# Mutations in a minibinder against a glutathione S-transferase domain protein

The target was a glutathione S-transferase domain protein.

Target sequence: MNTIVHITTRTDWQAAQRAGEYQHPSLTTDGYIHCSLPTEGQLLMVANAYFAGQPDLVLLVMDRQRLTAPVQDEEFENSGLFFPHVYGSINAAAVLQVLDFLPQADGSFTLPTALSGTHNTAEQEKHPLPRTLVP

Starting binder sequence: SSEFKRRLAEAIKPFSYKTQLLVALFVFNVSQMTTEEAREFLPEFIEKYGFADDVVPLLKAVYEEANRERAAQ

Co-folded model of the target and the binder:
């Protein structure tokens, strides 16, 4: 899957545009920048878990083939869900689109219309946990 | 519901990022299930990840809310 997304603040993205690259504190703490597939099962799950109610967010919509840093798809906690991790700064040229990512009145997020037709479906991120059993 | 989602988000704030994302994973999975599937899934999910005593009630509340939402369909 070529399209991956990253949630950040508008202010941080504006600074990155001026610098030509985007950096995040997770590069120091974790060794990589956390990204998601542009799907309910990854993007929205992360957004609603960590970013609920935050009003100044944007989505960096990226082509992973344009990233200069290595990208690894790594499994979260034996869940069978593999999240894209970017092991370095995000070069600005890899960012195809920047979308406003505003919460609803209840603080939750929905998938932007721009992303609903352009990503791999549930097939690539199909539940690693069977619907009837946890592996 | 909107109110339930807001309350859940606040309730999980004190937990580790790992625990917060595991709760979110549970929410997503049960939203894709029938009531019968979710009933079997809840104890298996708890056993797999070994949640602390203060997390388990939140997972049960998620399960019950999902059941209510399906019944309202």
């Amino acid at each position: 899957m070529n399209t991956i997304v990253h949630i950040t603040t508008r202010t941080d993205w504006q600074a990155a545009q001026r610098a030509g690259e985007y950096q995040h504190p997770s590069l120091t703490t974790d060794g990589y920048i956390h990204c998601s597939l542009p799907t309910e099962g990854q993007l929205l799950m992360v957004a609603n878990a960590y970013f609920a109610g935050q009003p100044d967010l944007v989505l960096l919509v990226m082509d992973r083939q344009r990233l200069t840093a290595p990208v690894q798809d790594e499994e979260f906690e034996n869940s069978g869900l593999f999240f894209p991790h970017v092991y370095g700064s995000i070069n600005a040229a890899a960012v195809l689109q920047v979308l406003d990512f505003l919460p609803q009145a209840d603080g939750s997020f929905t998938l932007p219309t721009a992303l609903s037709g352009t990503h791999n479906t549930a097939e690539q991120e199909k539940h690693p946990l069977p619907r009837t059993l946890v592996p | 519901s909107s109110e339930f989602k807001r309350r859940l988000a606040e309730a999980i704030k004190p937990f580790s990022y790992k625990t917060q994302l595991l709760v979110a994973l549970f929410v997503f999975n049960v939203s894709q299930m029938t009531t019968e599937e979710a009933r079997e899934f809840l104890p298996e999910f708890i056993e797999k990840y070994g949640f602390a005593d203060d997390v388990v009630p939140l997972l049960k509340a998620v399960y019950e809310e999902a059941n209510r939402e399906r019944a309202a369909q």

Every structure and binding effect described here was predicted by computation, not measured.

## Step 1: Ile12Val

Ile12Val, in the binder's first helix, left predicted affinity about the same. Isoleucine had only grazed target Ala49, and the shorter valine made no lasting contact, so there was probably little to lose. The starting sequence remained the working design.

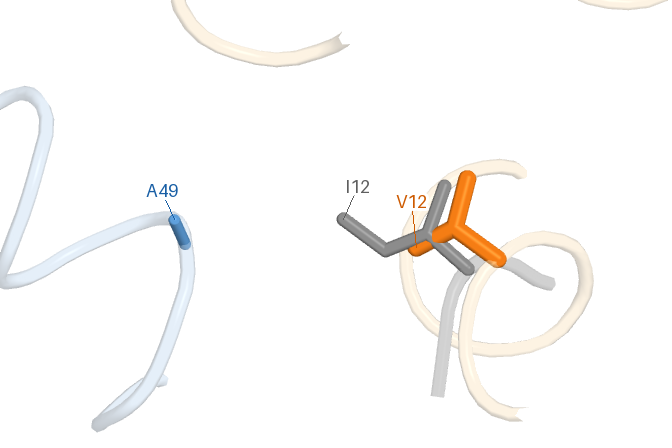
Ile12Val beside target Ala49, with the old side chain in gray, the new one in orange and target residues in blue. Each close-up shows one of several predicted models, with close polar atoms joined by dashes; only those that persist from model to model count as bonds in the text.

## Step 2: Gln20Arg and Glu44Trp

With Gln20Arg in helix 2 and Glu44Trp in helix 3, predicted affinity rose. Arg20 lay against target Tyr50, as glutamine had. Glu44 had hardly reached target Thr132, whereas tryptophan rested on the target's nonpolar Pro130 and Leu133. The binder also shifted, and its Ile12 settled against target Ala49. This step alone could not apportion the gain, and both mutations entered the working design.

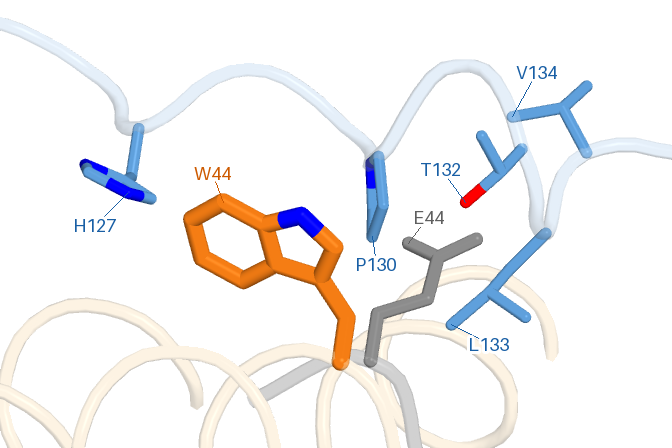
Glu44Trp with target His127, Pro130, Thr132, Leu133 and Val134.

## Step 3: Lys18Arg

Lys18Arg, in helix 2, was predicted to be harmless but no real help. Lysine had leaned on target Phe76 and Glu77; arginine formed a salt bridge with Glu77 but left Phe76. Binder Tyr17 and Leu21 gained contact with target Tyr50, while binder Ala24 lost target Met45 and Ala49. These changes may have cancelled out, and the mutation was not kept.

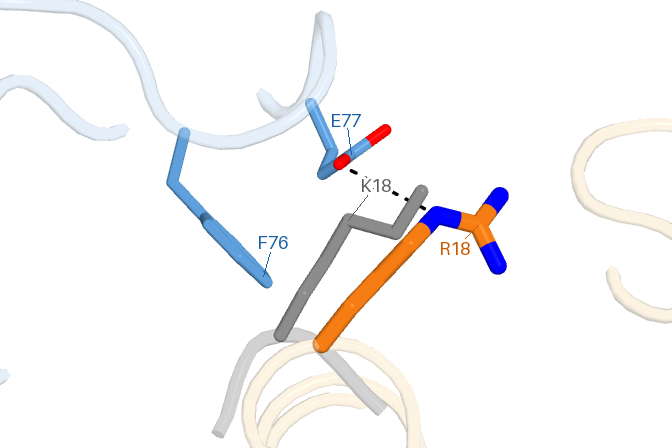
Lys18Arg beside target Phe76 and Glu77.

## Step 4: Tyr49Ile

Tyr49Ile, in helix 3, made predicted affinity fall sharply. Tyrosine had both packed against target Glu77 and hydrogen-bonded to its backbone. Isoleucine, shorter and without a hydroxyl, scarcely reached that residue, which probably explained the loss. Binder Trp44 also came off target Pro130. Tyr49 stayed.

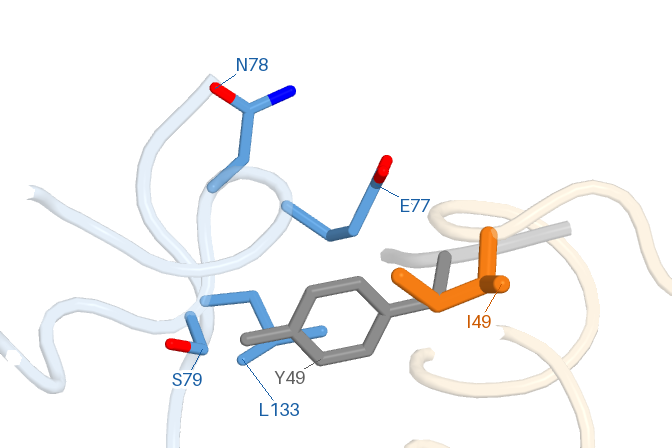
Tyr49Ile with target Glu77, Asn78, Ser79 and Leu133.

## Step 5: Trp44Glu

The reversion Trp44Glu had little effect on predicted affinity. Glutamate gave up the packing against target Pro130 and Leu133, the binder shifted, and its Lys48 came to rest against target Asn78. This variant differed from the start only by Gln20Arg, suggesting that arginine supplied most of the gain in step 2. The working design retained Trp44.

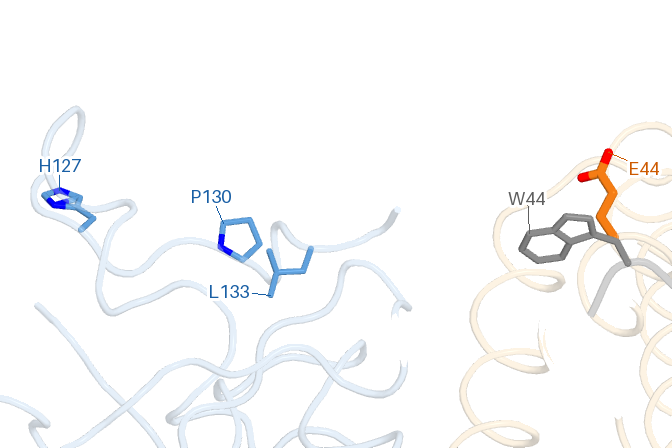
Trp44Glu near target His127, Pro130 and Leu133.

## Step 6: Arg20Glu and Leu22Trp

Together, Arg20Glu and Leu22Trp in helix 2 were expected to reduce affinity greatly. Arg20 had rested on target Tyr50 and Leu22 on target Phe76, but the variant could not be placed reliably on the target, leaving its contacts unknown. The charge reversal, the bulky indole or both could have been responsible. Neither was adopted.

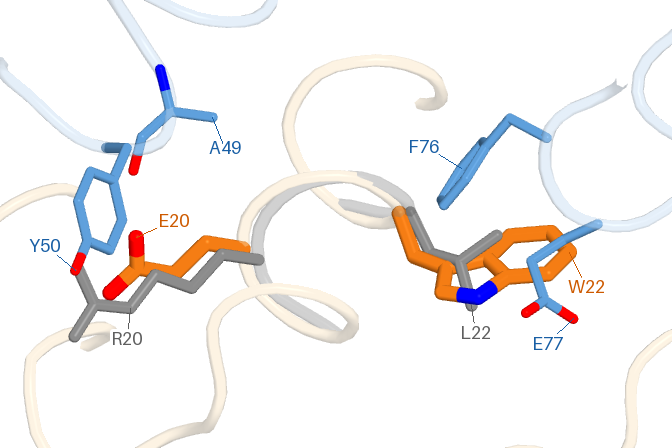
Leu22Trp and Arg20Glu, overlaid on the working design's pose, with target Ala49, Tyr50, Phe76 and Glu77.

## Step 7: Arg20Lys and Trp44Glu

Pairing Arg20Lys with Trp44Glu lowered predicted affinity. Lys20 still met target Tyr50, while Glu44 only brushed target Val134. The binder moved, its Lys48 reaching target Leu133 and its Ala24 leaving target Met45. Since Trp44Glu alone had been neutral, lysine was the likelier cause: arginine's flat guanidinium group may suit the tyrosine ring in a way that charge alone does not. The pair was dropped.

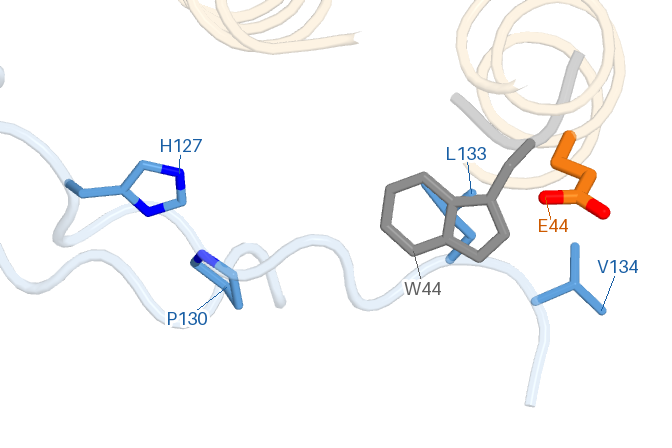
Trp44Glu with target His127, Pro130, Leu133 and Val134.

## Step 8: Arg6Trp and Ile12Met

Arg6Trp and Ile12Met, both in helix 1, produced no clear change in predicted affinity. Arg6 had skimmed target Asp106, whereas tryptophan lay against target Gly53 and Gly107. Met12 simply took over isoleucine's contact with target Ala49. The added packing brought no evident net benefit, and neither mutation was kept.

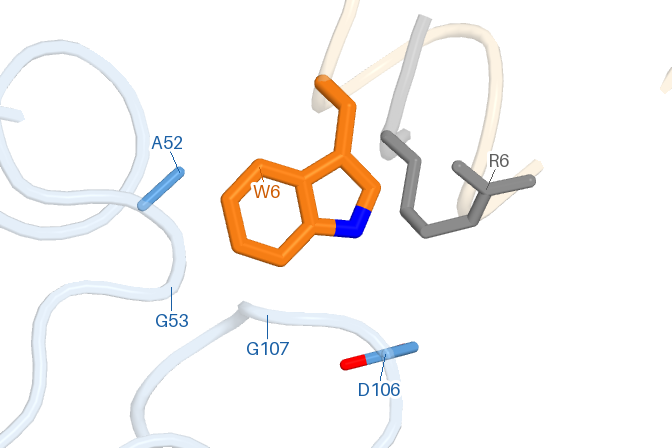
Arg6Trp among target Ala52, Gly53, Asp106 and Gly107.

## Step 9: Ala9Leu

Ala9Leu, in helix 1, was expected to enhance affinity greatly. Alanine had only just reached target Ala52; leucine nestled against target Asn48, Ala52, Gly107 and Ser108. It probably filled space between a target helix and loop, burying surface that a methyl group could not.

Binder Tyr17 and Leu21 also engaged target Tyr50, while binder Ile12 and Ala24 left target Ala49 and binder Trp44 left target Pro130. Leu9 joined the working design.

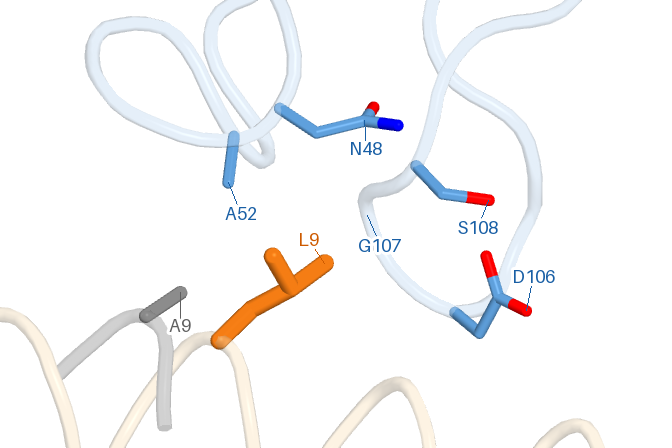
Ala9Leu with target Asn48, Ala52, Asp106, Gly107 and Ser108.

## Step 10: Lys5Arg

Lys5Arg, in helix 1, was predicted to be harmful. Lysine's packing against target Asp106 gave way to a salt bridge, but binder Leu9 lost touch with target Gly107. The new ion pair may have been worth less than the packing it disturbed. Lys5 was retained.

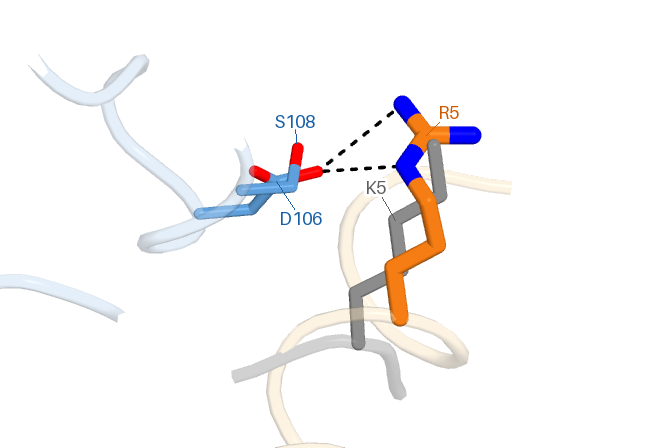
Lys5Arg near target Asp106 and Ser108.

## Step 11: Lys18Arg

When Lys18Arg was tried again, now alongside Leu9, predicted affinity rose. Arginine again gave up target Phe76 and formed a salt bridge with target Glu77, whose carboxylate is a natural partner for guanidinium. Unlike in step 3, no contacts were lost elsewhere, which may explain the different outcome. Arg18 was carried forward.

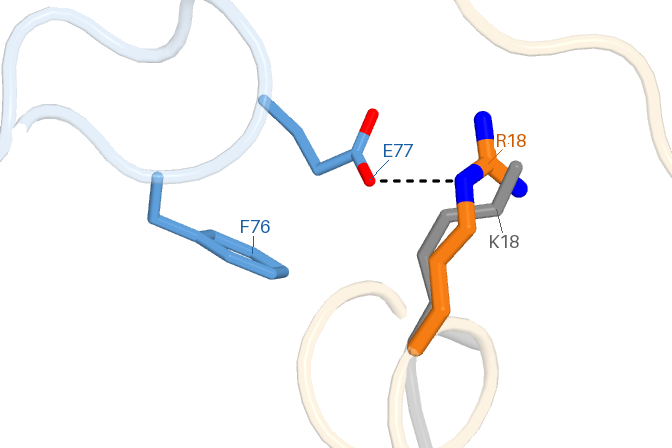
Lys18Arg with target Phe76 and Glu77.

## Step 12: Tyr17His and Trp44Glu

Tyr17His in helix 2, combined with Trp44Glu, left predicted affinity roughly level. Histidine preserved both the packing and the backbone hydrogen bond with target Tyr50. Trp44 had by now been lying against target Leu129 and Pro130 and hydrogen-bonding to target Thr132, all of which glutamate lost. Binder Phe28, Phe41 and Lys48 picked up target Leu129, Thr132 and Leu133 respectively, perhaps compensating. The working design was unchanged.

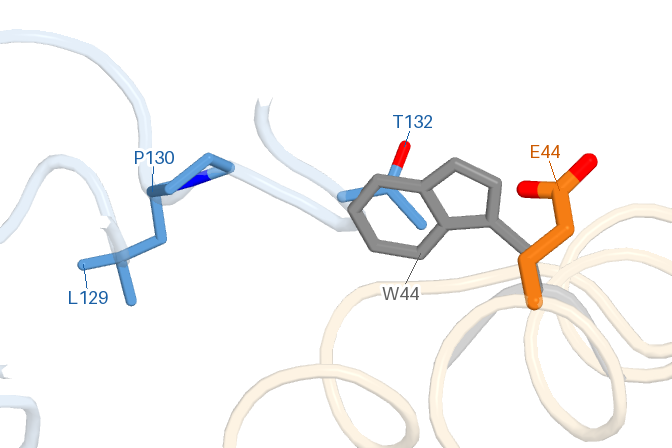
Trp44Glu beside target Leu129, Pro130 and Thr132.

## Step 13: Phe28Trp

Phe28Trp, in helix 2, was predicted to be neutral. Tryptophan kept phenylalanine's contacts with target Glu40, Gly41 and Met45 and extended to target His127. The smaller ring apparently already covered the useful surface, and Phe28 stayed.

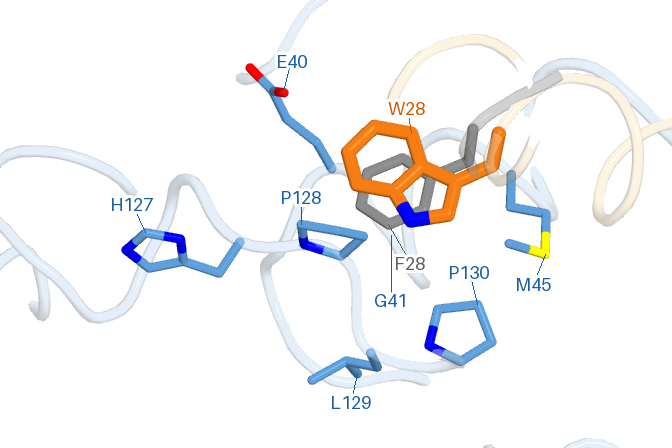
Phe28Trp with target Glu40, Gly41, Met45 and His127 through Pro130.

## Step 14: Met33Glu

With Met33Glu, in the loop after helix 2, predicted affinity fell steeply. Methionine had made no stable contact in the working design, and glutamate only grazed target His127, so the contacts did not explain the result. The mutation was discarded.

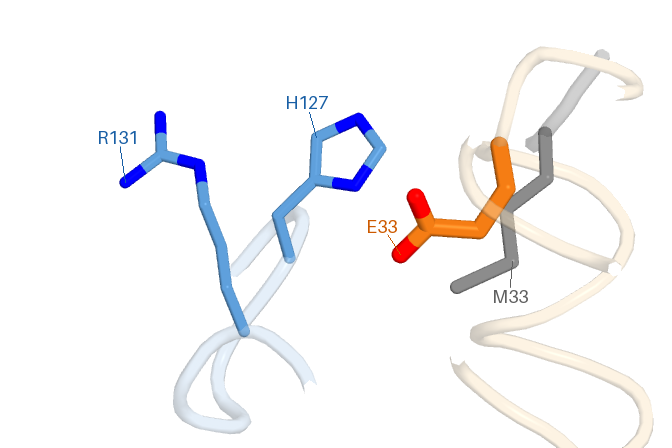
Met33Glu near target His127 and Arg131.

## Step 15: Ala24Ile and Phe28Gly

Ala24Ile and Phe28Gly, both in helix 2, were expected to reduce affinity. Isoleucine kept alanine's contact with target Met45 and added target Ala49, which binder Leu21 also reached. Glycine, however, abandoned target Glu40, Gly41 and Met45. Losing the ring, along with glycine's tendency to loosen helices, plausibly outweighed the new packing, though neither mutation was tested alone. Both were set aside.

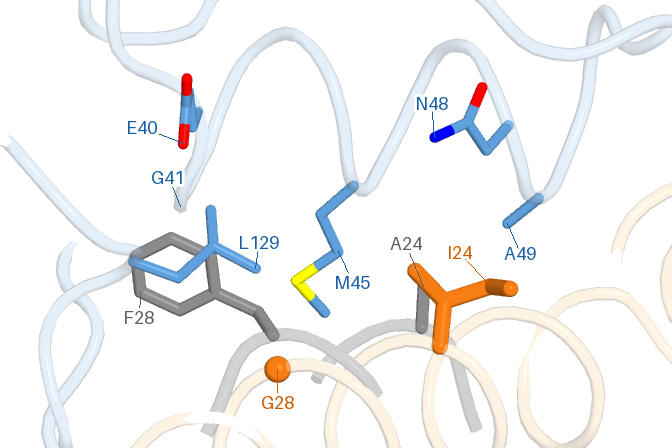
Phe28Gly and Ala24Ile with target Glu40, Gly41, Met45, Asn48, Ala49 and Leu129.

## Step 16: Phe28Tyr

After Phe28Tyr, predicted affinity hardly moved. Tyrosine still covered target Glu40 and Gly41, though no longer Met45. Together with steps 13 and 15, this suggested that having an aromatic ring mattered more than which one. The working design kept phenylalanine.

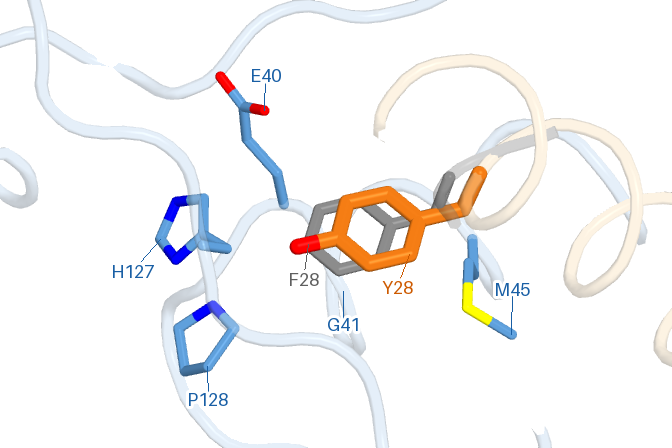
Phe28Tyr beside target Glu40, Gly41, Met45, His127 and Pro128.

## Step 17: Ala24Met and Asn29Met

The helix 2 pair Ala24Met and Asn29Met was predicted to be helpful. Where alanine had met only target Met45, Met24 also reached target Asn48 and Ala49. Asn29 had lightly touched target Pro128 and Leu129, whereas Met29 packed against Leu129. Long, flexible, nonpolar side chains probably fitted these surfaces more closely, but their separate contributions were unknown. Both entered the working design.

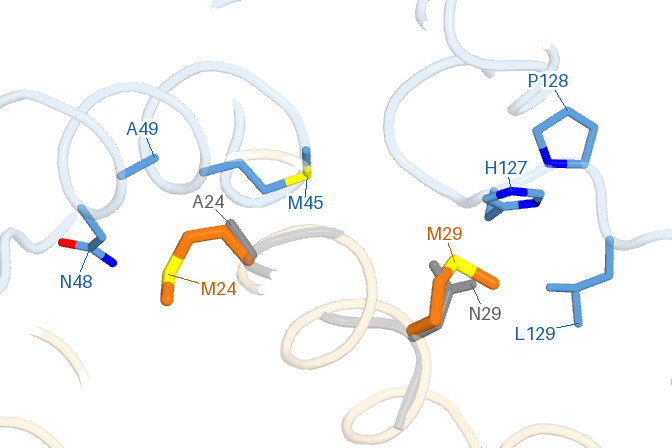
Ala24Met and Asn29Met with target Met45, Asn48, Ala49, His127, Pro128 and Leu129.

## Step 18: Tyr17His

On its own, Tyr17His made no appreciable difference to predicted affinity. Histidine again kept the packing and backbone hydrogen bond with target Tyr50, probably because its ring could stand in for tyrosine's and a backbone bond needs no particular side chain. Tyr17 remained.

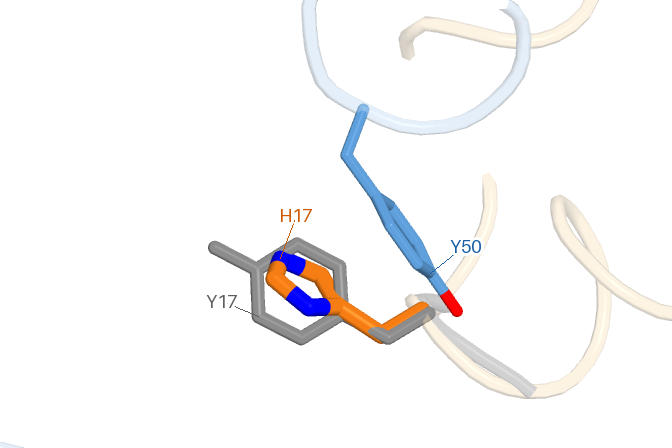
Tyr17His next to target Tyr50.

## Step 19: Arg6Glu and Leu22Val

With Arg6Glu in helix 1 and Leu22Val in helix 2, predicted affinity fell. Each position kept its target partner, Asp106 and Phe76 respectively, but glutamate put like charges together and valine offered less nonpolar surface. Either could have contributed.

Elsewhere, binder Ser2 gained a hydrogen bond to target Asp106, and binder Leu25 reached target Phe76. Binder Phe28 and Met29 lost target Met45 and Leu129 respectively, and binder Lys48 traded its hydrogen bond to the backbone of target Asn78 for packing. Neither mutation was kept.

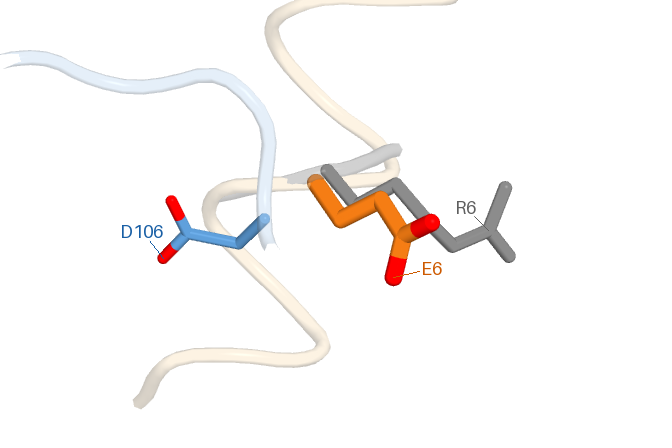
Arg6Glu beside target Asp106.

## The final design

The best design came from step 17 and carried Ala9Leu, Lys18Arg, Gln20Arg, Ala24Met, Asn29Met and Glu44Trp. Its predicted affinity was far above that of the start, and its interface was modelled with confidence.

Final sequence: SSEFKRRLLEAIKPFSYRTRLLVMLFVFMVSQMTTEEAREFLPWFIEKYGFADDVVPLLKAVYEEANRERAAQ

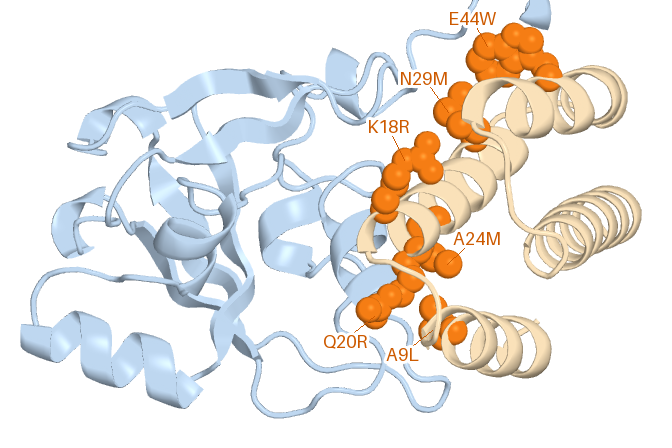
The final complex, with the target in pale blue, the binder in pale orange and side chains that differ from the start as orange spheres.

## What this target wants from a binder

The predictions favored nonpolar packing along the target's Met45 to Tyr50 stretch and Phe76, supplied largely by binder Leu21, Leu22, Met24 and Leu25 in helix 2. They also favored leucine at binder position 9, between target Asn48 and the Gly107 loop, an aromatic ring at 28 over target Glu40 and Gly41, and methionines at 24 and 29, taken as a pair.

Around this packing, they favored binder Arg20 against target Tyr50, binder Tyr49 hydrogen-bonded to the backbone of target Glu77 and, once Leu9 was present, binder Arg18 paired with that same glutamate. Binder position 17 accepted tyrosine or histidine, and Trp44 appeared dispensable.

The predictions argued against isoleucine at binder position 49, glutamate at 33, arginine at 5 and probably lysine at 20. Glycine at 28, glutamate at 6 or 20, and tryptophan or valine at 22 were suspect, though each was seen only in a harmful pair.